# Fitting a nanobody to the surface of MtnN

How does a binder grip a surface where flexible, charged lysines lie among aromatic and aliphatic side chains? It must cover the nonpolar groups while compensating polar ones for the water they lose. The target posing this problem is 5'-methylthioadenosine/S-adenosylhomocysteine nucleosidase (MtnN) from Buchnera aphidicola subsp. Baizongia pistaciae.

Target sequence: MKKEIKKNYRIGIIAALQQEVQILFNKLKNYKINKISNITFYIGNIHNIHVVLAKSGVGKVFSGITCALLLQKYKVKFIINIGSAGSLNKNLKPGSIIIPTNVCYHDVNLTAFGYSIGQIKNCPKTFLSNTLMLKLTEKYLFENKIKYQKKLMISGDIFIDTCEKKSLLKKRFPKAIAVDMEAAAIAHVCYQFNIPILIIKSISDSSDINAADNFKYFINLASKNSSLVTINVLQTLFKNTKNILFDNNNRC

Starting nanobody: EVQLLESGGGEVQPGGSLRLSCAASGFTFSSYYMSWYRQAPGKQREWVSTITSGGSTNYAESVKGRFTISRDNAKNTLYLQMSSLRAEDTAVYYCATHYDLSSGEYYLFDYWGQGTLVTVKP

Predicted starting complex, target first:
Amino acid sequence: MKKEIKKNYRIGIIAALQQEVQILFNKLKNYKINKISNITFYIGNIHNIHVVLAKSGVGKVFSGITCALLLQKYKVKFIINIGSAGSLNKNLKPGSIIIPTNVCYHDVNLTAFGYSIGQIKNCPKTFLSNTLMLKLTEKYLFENKIKYQKKLMISGDIFIDTCEKKSLLKKRFPKAIAVDMEAAAIAHVCYQFNIPILIIKSISDSSDINAADNFKYFINLASKNSSLVTINVLQTLFKNTKNILFDNNNRC
Amino acid sequence: EVQLLESGGGEVQPGGSLRLSCAASGFTFSSYYMSWYRQAPGKQREWVSTITSGGSTNYAESVKGRFTISRDNAKNTLYLQMSSLRAEDTAVYYCATHYDLSSGEYYLFDYWGQGTLVTVKP
Repeated sequence: MKKEIKKNYRIGIIAALQQEVQILFNKLKNYKINKISNITFYIGNIHNIHVVLAKSGVGKVFSGITCALLLQKYKVKFIINIGSAGSLNKNLKPGSIIIPTNVCYHDVNLTAFGYSIGQIKNCPKTFLSNTLMLKLTEKYLFENKIKYQKKLMISGDIFIDTCEKKSLLKKRFPKAIAVDMEAAAIAHVCYQFNIPILIIKSISDSSDINAADNFKYFINLASKNSSLVTINVLQTLFKNTKNILFDNNNRC
Repeated sequence: EVQLLESGGGEVQPGGSLRLSCAASGFTFSSYYMSWYRQAPGKQREWVSTITSGGSTNYAESVKGRFTISRDNAKNTLYLQMSSLRAEDTAVYYCATHYDLSSGEYYLFDYWGQGTLVTVKP
């Protein structure tokens, strides 16, 4: 039982773009490639952990479908969403590390029916990142003197590239420090299936008139930073698998 | 200790030129993306230009074609050549670093210089 949990412990890693998955793909050992529709899955090992790496495509629908396939077809036990994000906080430069405590949609408005802005019917106001995975990530970051931010991140099917759009989001979501197009959808799927999620992002732009150009130039830096944090979290998780096996069958 | 020291600011007439320098020390300069930012009186700090560790450059639309960013890795110095200056370019200019976890240096380079004032006379 305990050894089987260790052998069957699969982690799903999702990013939208090739640049965001490439470094992790280069680290995969003994991998297989499987395509379902336009979604590519790379099944292999990083640091002796079974990993299914997926390039989902951009936006809520692509990332939601990809996450559901990871959970149901590949039976992953944890989801890590990685990649880039736009900053909503003037203190976050490109390359900065974000590990959101919670996420919600910014393009959902059911307030006419008594829900909070960004809240889907029959869902919590925000979707939470897993507390144990956050603690493991924070330990790694602290021990390596890596600064990071934890707060709300928001997601929607809009690339934020004007002062007007950015100001509206900051007004509606004053606690949000970053914005992307995938994380809330992935977290929403994880919520429905009771699967823990960790979100690791790095800033690629400031969600302003220069956002598209900054994205082009910083996507490789942001992808590198989010991937390197992820690789080291996987190594930390591998070390802590011994403790999990002693304490409990399949809990994080 | 990490230091970023800007110099080269001053007063200039519209259409004039200035060259800003940023002397860097306390880290492996050649391994990092470097940027210029500016802050006009009463306004938020805004991005001006970036040069990657590999030398690729990018510019804000407001300065494209007029400003040139460069670096001299042997001298640990970042430069901004400003030409065709306009009144709206009046600001304090800041040199800044960006995090890069692959550099082998794990402490945060969330540093700004003290800034150098550029005044374009009306």

Numbering runs sequentially along each chain, not by an antibody scheme. All structures and outcomes here are computed predictions, untested by experiment. Each candidate is made from and compared with the parent, the best design so far.

## His98Lys and Tyr99Asp

What happens when two CDR3 rings give way to charges, through His98Lys and Tyr99Asp?

Predicted affinity falls sharply. In the parent, His98 rests against the target's Lys93, Pro94 and Phe218 and hydrogen-bonds to the Pro94 backbone, while Tyr99 touches target Ile146 and bonds through its backbone to Asn225. The candidate cannot be placed reliably. Lost ring packing is a plausible cause, but neither substitution can be blamed alone.

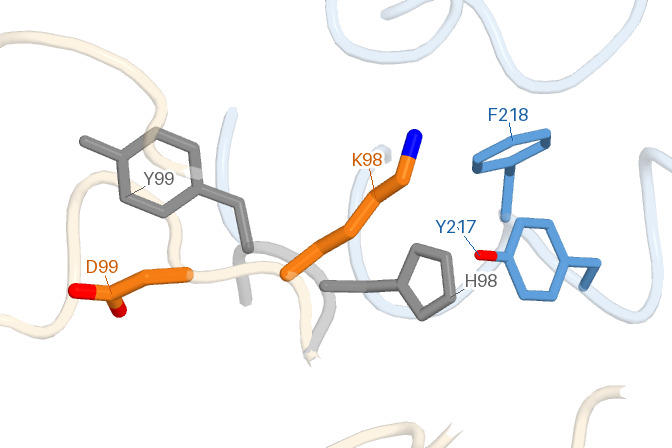
His98Lys and Tyr99Asp, with the old binder laid onto the new pose, old side chains gray, new ones orange, and target Tyr217 and Phe218 blue. The close-ups each come from a single predicted structure, whose polar contacts are dashed; a bond that most other predictions lack is treated as absent in the text.

## Ser102Asp and Leu108Asp

How does CDR3 fare with two added acids, Ser102Asp and Leu108Asp?

The calculation strongly favors this candidate, which becomes the parent. Leu108 has no lasting partner, whereas Asp108 lies against target Lys147 and forms a salt bridge. Asp102 gives up serine's hydrogen bond to target Lys224 but still touches it and reaches Leu228. Elsewhere, target Lys93 loses a salt bridge to binder Asp110 and gains a bond to the Phe109 backbone. The new charge pair is an attractive explanation, though the substitutions are not tested separately.

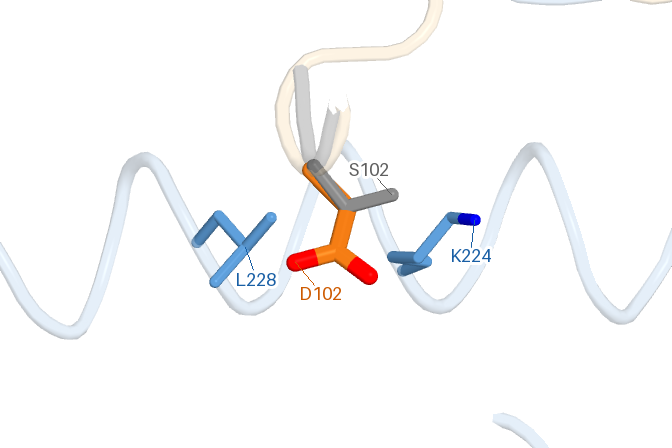
Ser102Asp beside target Lys224 and Leu228.

## Phe109Tyr

What does a hydroxyl added by Phe109Tyr do in CDR3?

The candidate underperforms in silico. Tyr109 keeps the backbone hydrogen bond to target Lys93 and adds contact with Gly95, Ser96, Ile97 and Lys147. However, the binder's Thr50 and Thr52 lose backbone bonds to target Tyr217, while Thr57 gains one. The local gain may be outweighed by this shift in CDR2.

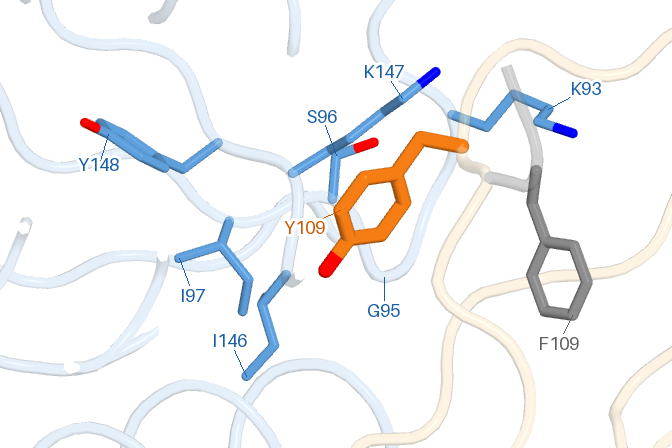
Phe109Tyr among target Lys93, Gly95, Ser96, Ile97 and Lys147.

## Thr50Val

Does exchanging a hydroxyl for a methyl, as Thr50Val does, matter in CDR2?

Predicted affinity is essentially unchanged, and the parent stays. Threonine touches target Tyr217 and Phe218 and bonds to Tyr217 through its backbone; valine keeps only the Phe218 contact. The two side chains are similar in shape, which may explain the tolerance.

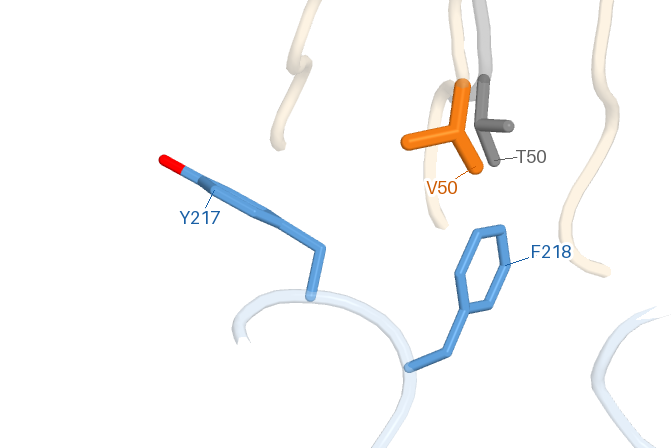
Thr50Val next to target Tyr217 and Phe218.

## Tyr106Leu

What follows when Tyr106Leu puts an aliphatic side chain in place of a CDR3 ring?

The substitution is disfavored by the calculation. Tyr106 lies against target Asn144 and Ile146, but leucine finds no consistent contact. Hydrophobicity alone seems insufficient here, probably because the ring supplies reach and a broad face.

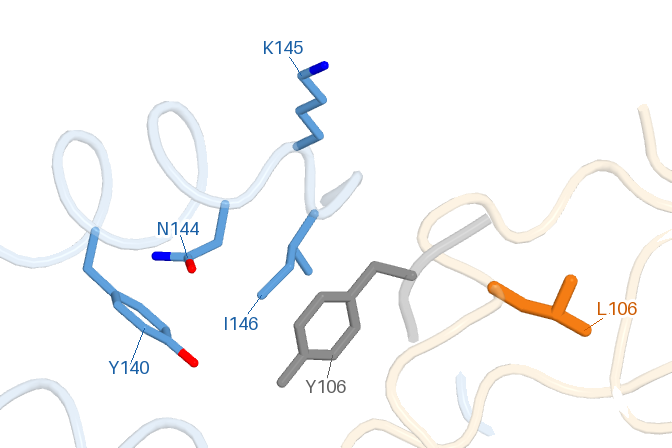
Tyr106Leu near target Tyr140, Asn144, Lys145 and Ile146.

## Thr50Val, Ser56Thr and Asp102Ser

How do Thr50Val and Ser56Thr in CDR2 combine with Asp102Ser in CDR3?

The candidate comes out level in silico and is not kept. Val50 touches target Tyr217 and Phe218 without threonine's backbone bond, and Thr56 adds packing against Tyr217. Ser102 regains its hydrogen bond to target Lys224 but leaves Leu228. Gains and losses may cancel, and an acid at binder position 102 appears dispensable in this combination.

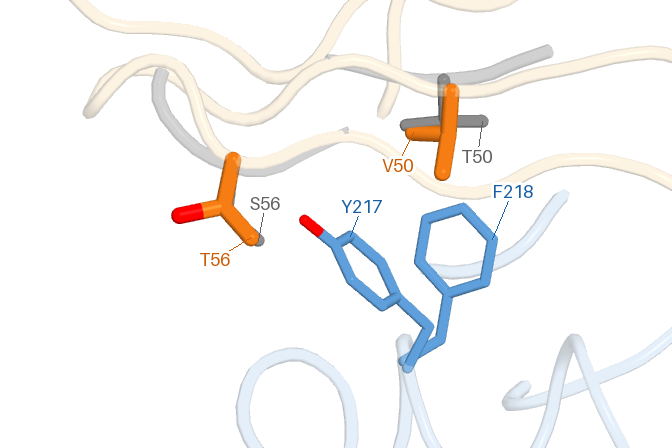
Thr50Val and Ser56Thr around target Tyr217 and Phe218.

## Thr52Ser

What is the effect of removing a CDR2 methyl group with Thr52Ser?

Predicted affinity rises, making this the new parent. Serine keeps the backbone hydrogen bond to target Tyr217 but no longer presses against that residue. Binder Tyr33 now meets Tyr217, and binder Asn58 hydrogen-bonds to target Asn214. The smaller side chain may let its neighbors settle more comfortably around the tyrosine.

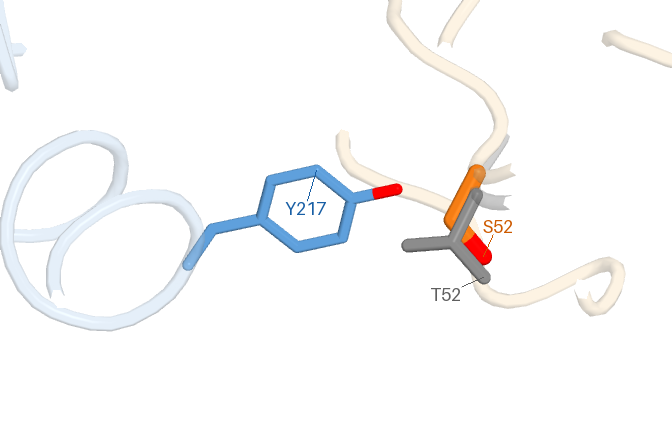
Thr52Ser beside target Tyr217.

## Ile51Thr

And if the adjacent residue becomes polar, through Ile51Thr?

The calculation shows no real preference, so Ile51 remains. Either side chain only grazes target Tyr217, which probably explains the indifference. Binder Ser56 gains a hydrogen bond to Tyr217, while binder Ala96 loses touch with target Lys93.

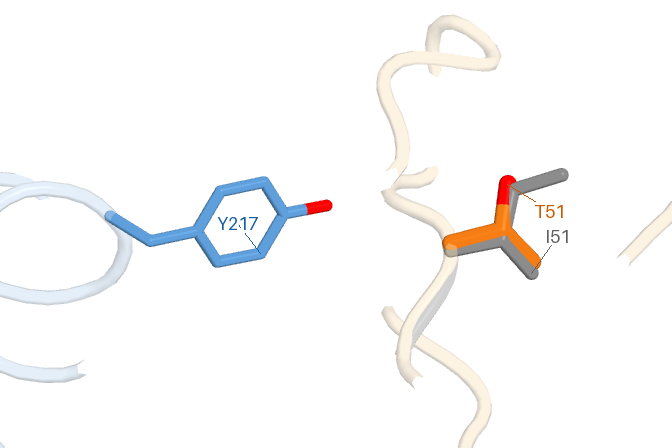
Ile51Thr with target Tyr217.

## Thr50Val, Ser56Asn and Ala96Thr

What comes of joining Thr50Val and Ser56Asn with Ala96Thr at the base of CDR3?

This combination underperforms in silico. Val50 and Asn56 preserve their predecessors' contacts, and Thr96 adds a hydrogen bond to target Lys93, so the local contacts do not explain the decline. The cost may lie elsewhere: although CDR3 gains other contacts, binder Asn58 and Glu61 lose hydrogen bonds to target Asn214 and Asn210, and Asp102 loses the salt bridge it makes with target Lys224 in this parent.

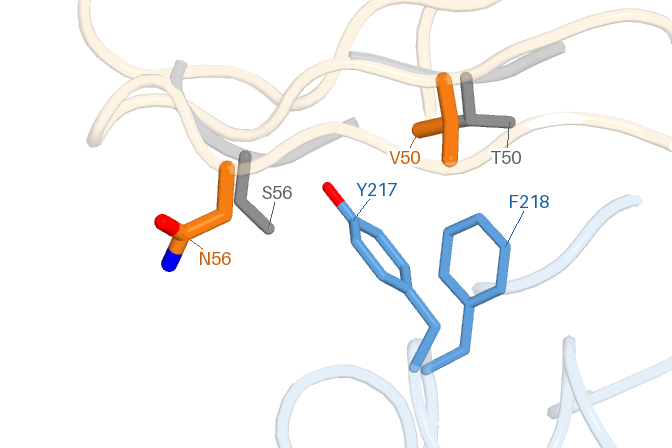
Thr50Val and Ser56Asn near target Tyr217 and Phe218.

## Thr50Val, Ser52Tyr and Asp102Ser

How does the design respond to Ser52Tyr alongside Thr50Val and Asp102Ser?

It is heavily disfavored by the calculation, and no dependable binding arrangement emerges. In the parent, positions 50 and 52 meet target Tyr217, and Asp102 pairs with target Lys224. Val50 and Ser102 are tolerated together in an earlier candidate, so crowding by the large Tyr52 ring is the likeliest cause, though unproven.

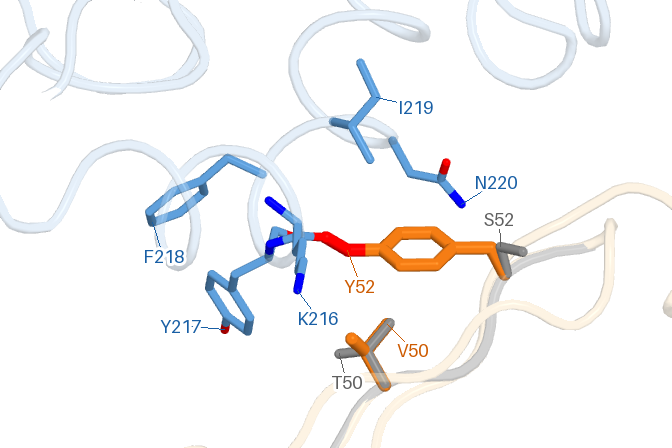
Ser52Tyr and Thr50Val, with the old binder overlaid on the new pose, and target residues Lys216 through Asn220.

## Ser56Asn, Ala96Thr, Asp102Ser and Phe109Tyr

Where do Ser56Asn, Ala96Thr, Asp102Ser and Phe109Tyr together leave the design?

Predicted affinity holds about steady, and the parent is retained. Asn56 keeps the backbone bond to target Tyr217, Thr96 trades packing for a hydrogen bond to target Lys93, and Ser102 replaces the salt bridge to target Lys224 with a hydrogen bond. Tyr109 bonds to the target backbone at Gly95 and Ile97. These extra bonds may do little more than repay the cost of displacing water.

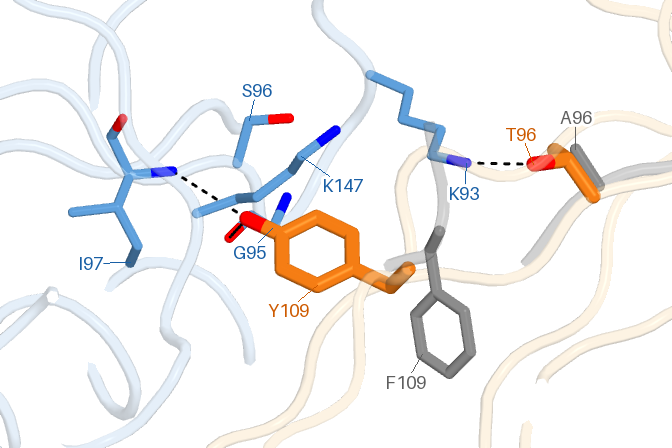
Phe109Tyr and Ala96Thr with target Lys93, Gly95, Ser96, Ile97 and Lys147.

## Ser52Thr, Asp102Ser and Asp108Glu

What if Asp108Glu lengthens an acid while Ser52Thr and Asp102Ser restore starting residues?

Predicted affinity falls. Glu108 still touches target Lys147 but loses the salt bridge, suggesting that length matters as well as charge. Thr52 loses its hold on target Tyr217, as do binder Tyr33 and Thr50. Ser102 again swaps a salt bridge for a hydrogen bond to target Lys224. The changes at 52 and 108 are both plausible causes.

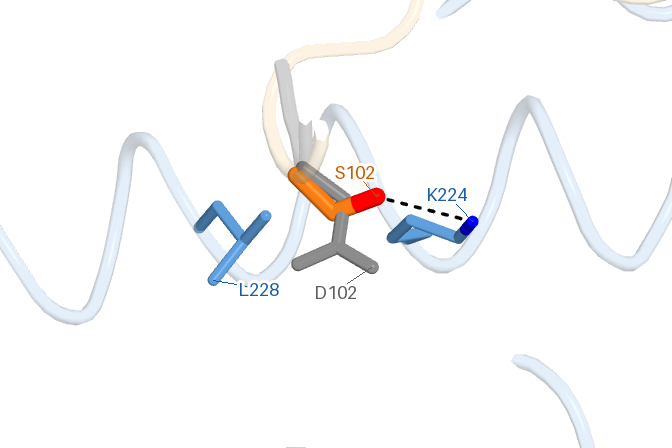
Asp102Ser beside target Lys224 and Leu228.

## Thr50Val, Ser56Asn and Asp102Ser

How do Thr50Val and Ser56Asn fare when paired with Asp102Ser?

The candidate outperforms the parent in silico, and all three substitutions carry forward. Val50 still lies against target Tyr217 and Phe218, Asn56 keeps the backbone bond to Tyr217, and Ser102 hydrogen-bonds to target Lys224 in place of the salt bridge. Binder Asn58 loses its bond to target Asn214. These contacts do not explain the gain, which belongs to the combination.

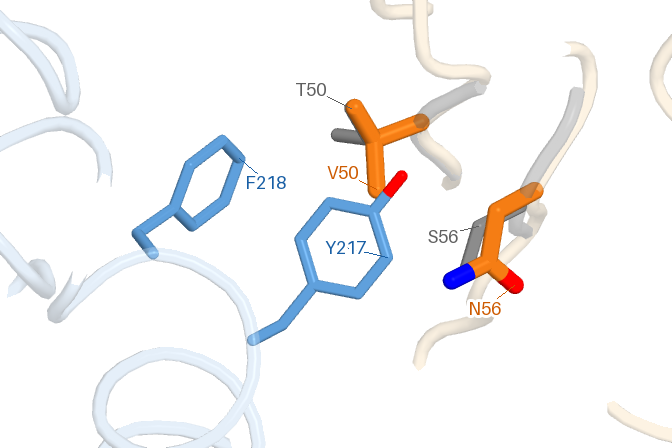
Thr50Val and Ser56Asn beside target Tyr217 and Phe218.

## Ser52Ile and Asp100His

What results from Ser52Ile in CDR2 with Asp100His in CDR3?

The candidate underperforms by a wide margin in silico, and its placement is too uncertain to interpret. In the parent, Asp100 touches target Leu221 and forms a salt bridge with Lys224, while Ser52 bonds through its backbone to target Tyr217. Histidine removes the negative charge and isoleucine adds branched bulk; either could be responsible.

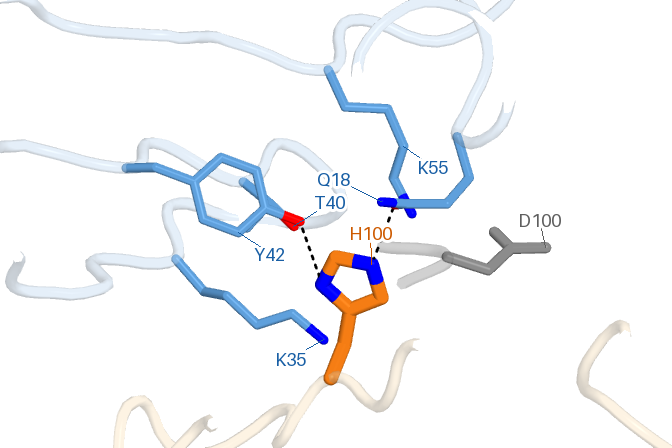
Asp100His, with the old binder overlaid on the new pose, and target Gln18, Lys35, Thr40, Tyr42 and Lys55.

## What does this target want from a binder?

The best design overall carries Thr50Val, Thr52Ser, Ser56Asn and Leu108Asp, with position 102 back at serine. The calculation strongly favors it over the start and models its interface with confidence.

Final nanobody: EVQLLESGGGEVQPGGSLRLSCAASGFTFSSYYMSWYRQAPGKQREWVSVISSGGNTNYAESVKGRFTISRDNAKNTLYLQMSSLRAEDTAVYYCATHYDLSSGEYYDFDYWGQGTLVTVKP

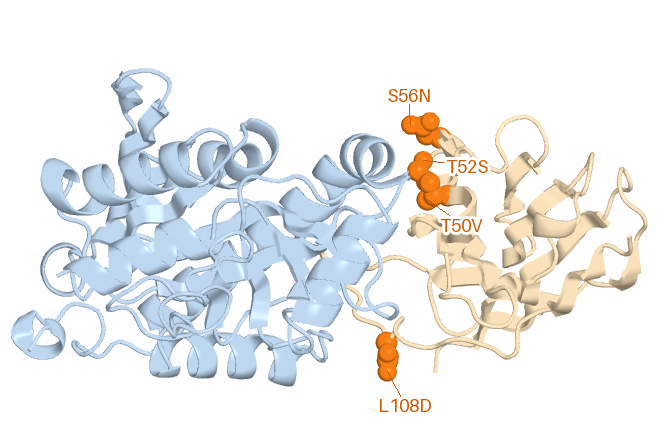
The whole final complex, with the target pale blue, the binder pale orange and side chains that differ from the start as orange spheres.

The predictions favor covering the target's Tyr217 and Phe218 with binder Tyr33, a compact valine or threonine at 50, and a small serine at 52. Along CDR3, they favor keeping the rings of His98, Tyr99 and Tyr106, while Leu101 meets the target's Ile146 and Leu228. The preferred design pairs binder Asp108 with target Lys147 and binder Asp100 with target Lys224, leaving a neutral serine sufficient at 102. The framework takes part too: Tyr37 and Trp112 touch target Lys93, Trp47 meets target Asn210 and Asn214, and Lys64 pairs with target Asp213.

The predictions argue against leucine at 106 and tyrosine alone at 109. With less certainty, because they appear only in combinations, they also discourage bulk at 52, glutamate at 108, histidine at 100 and charges at 98 and 99. Added contacts are no guarantee of higher predicted affinity, so each substitution is best judged across the whole interface.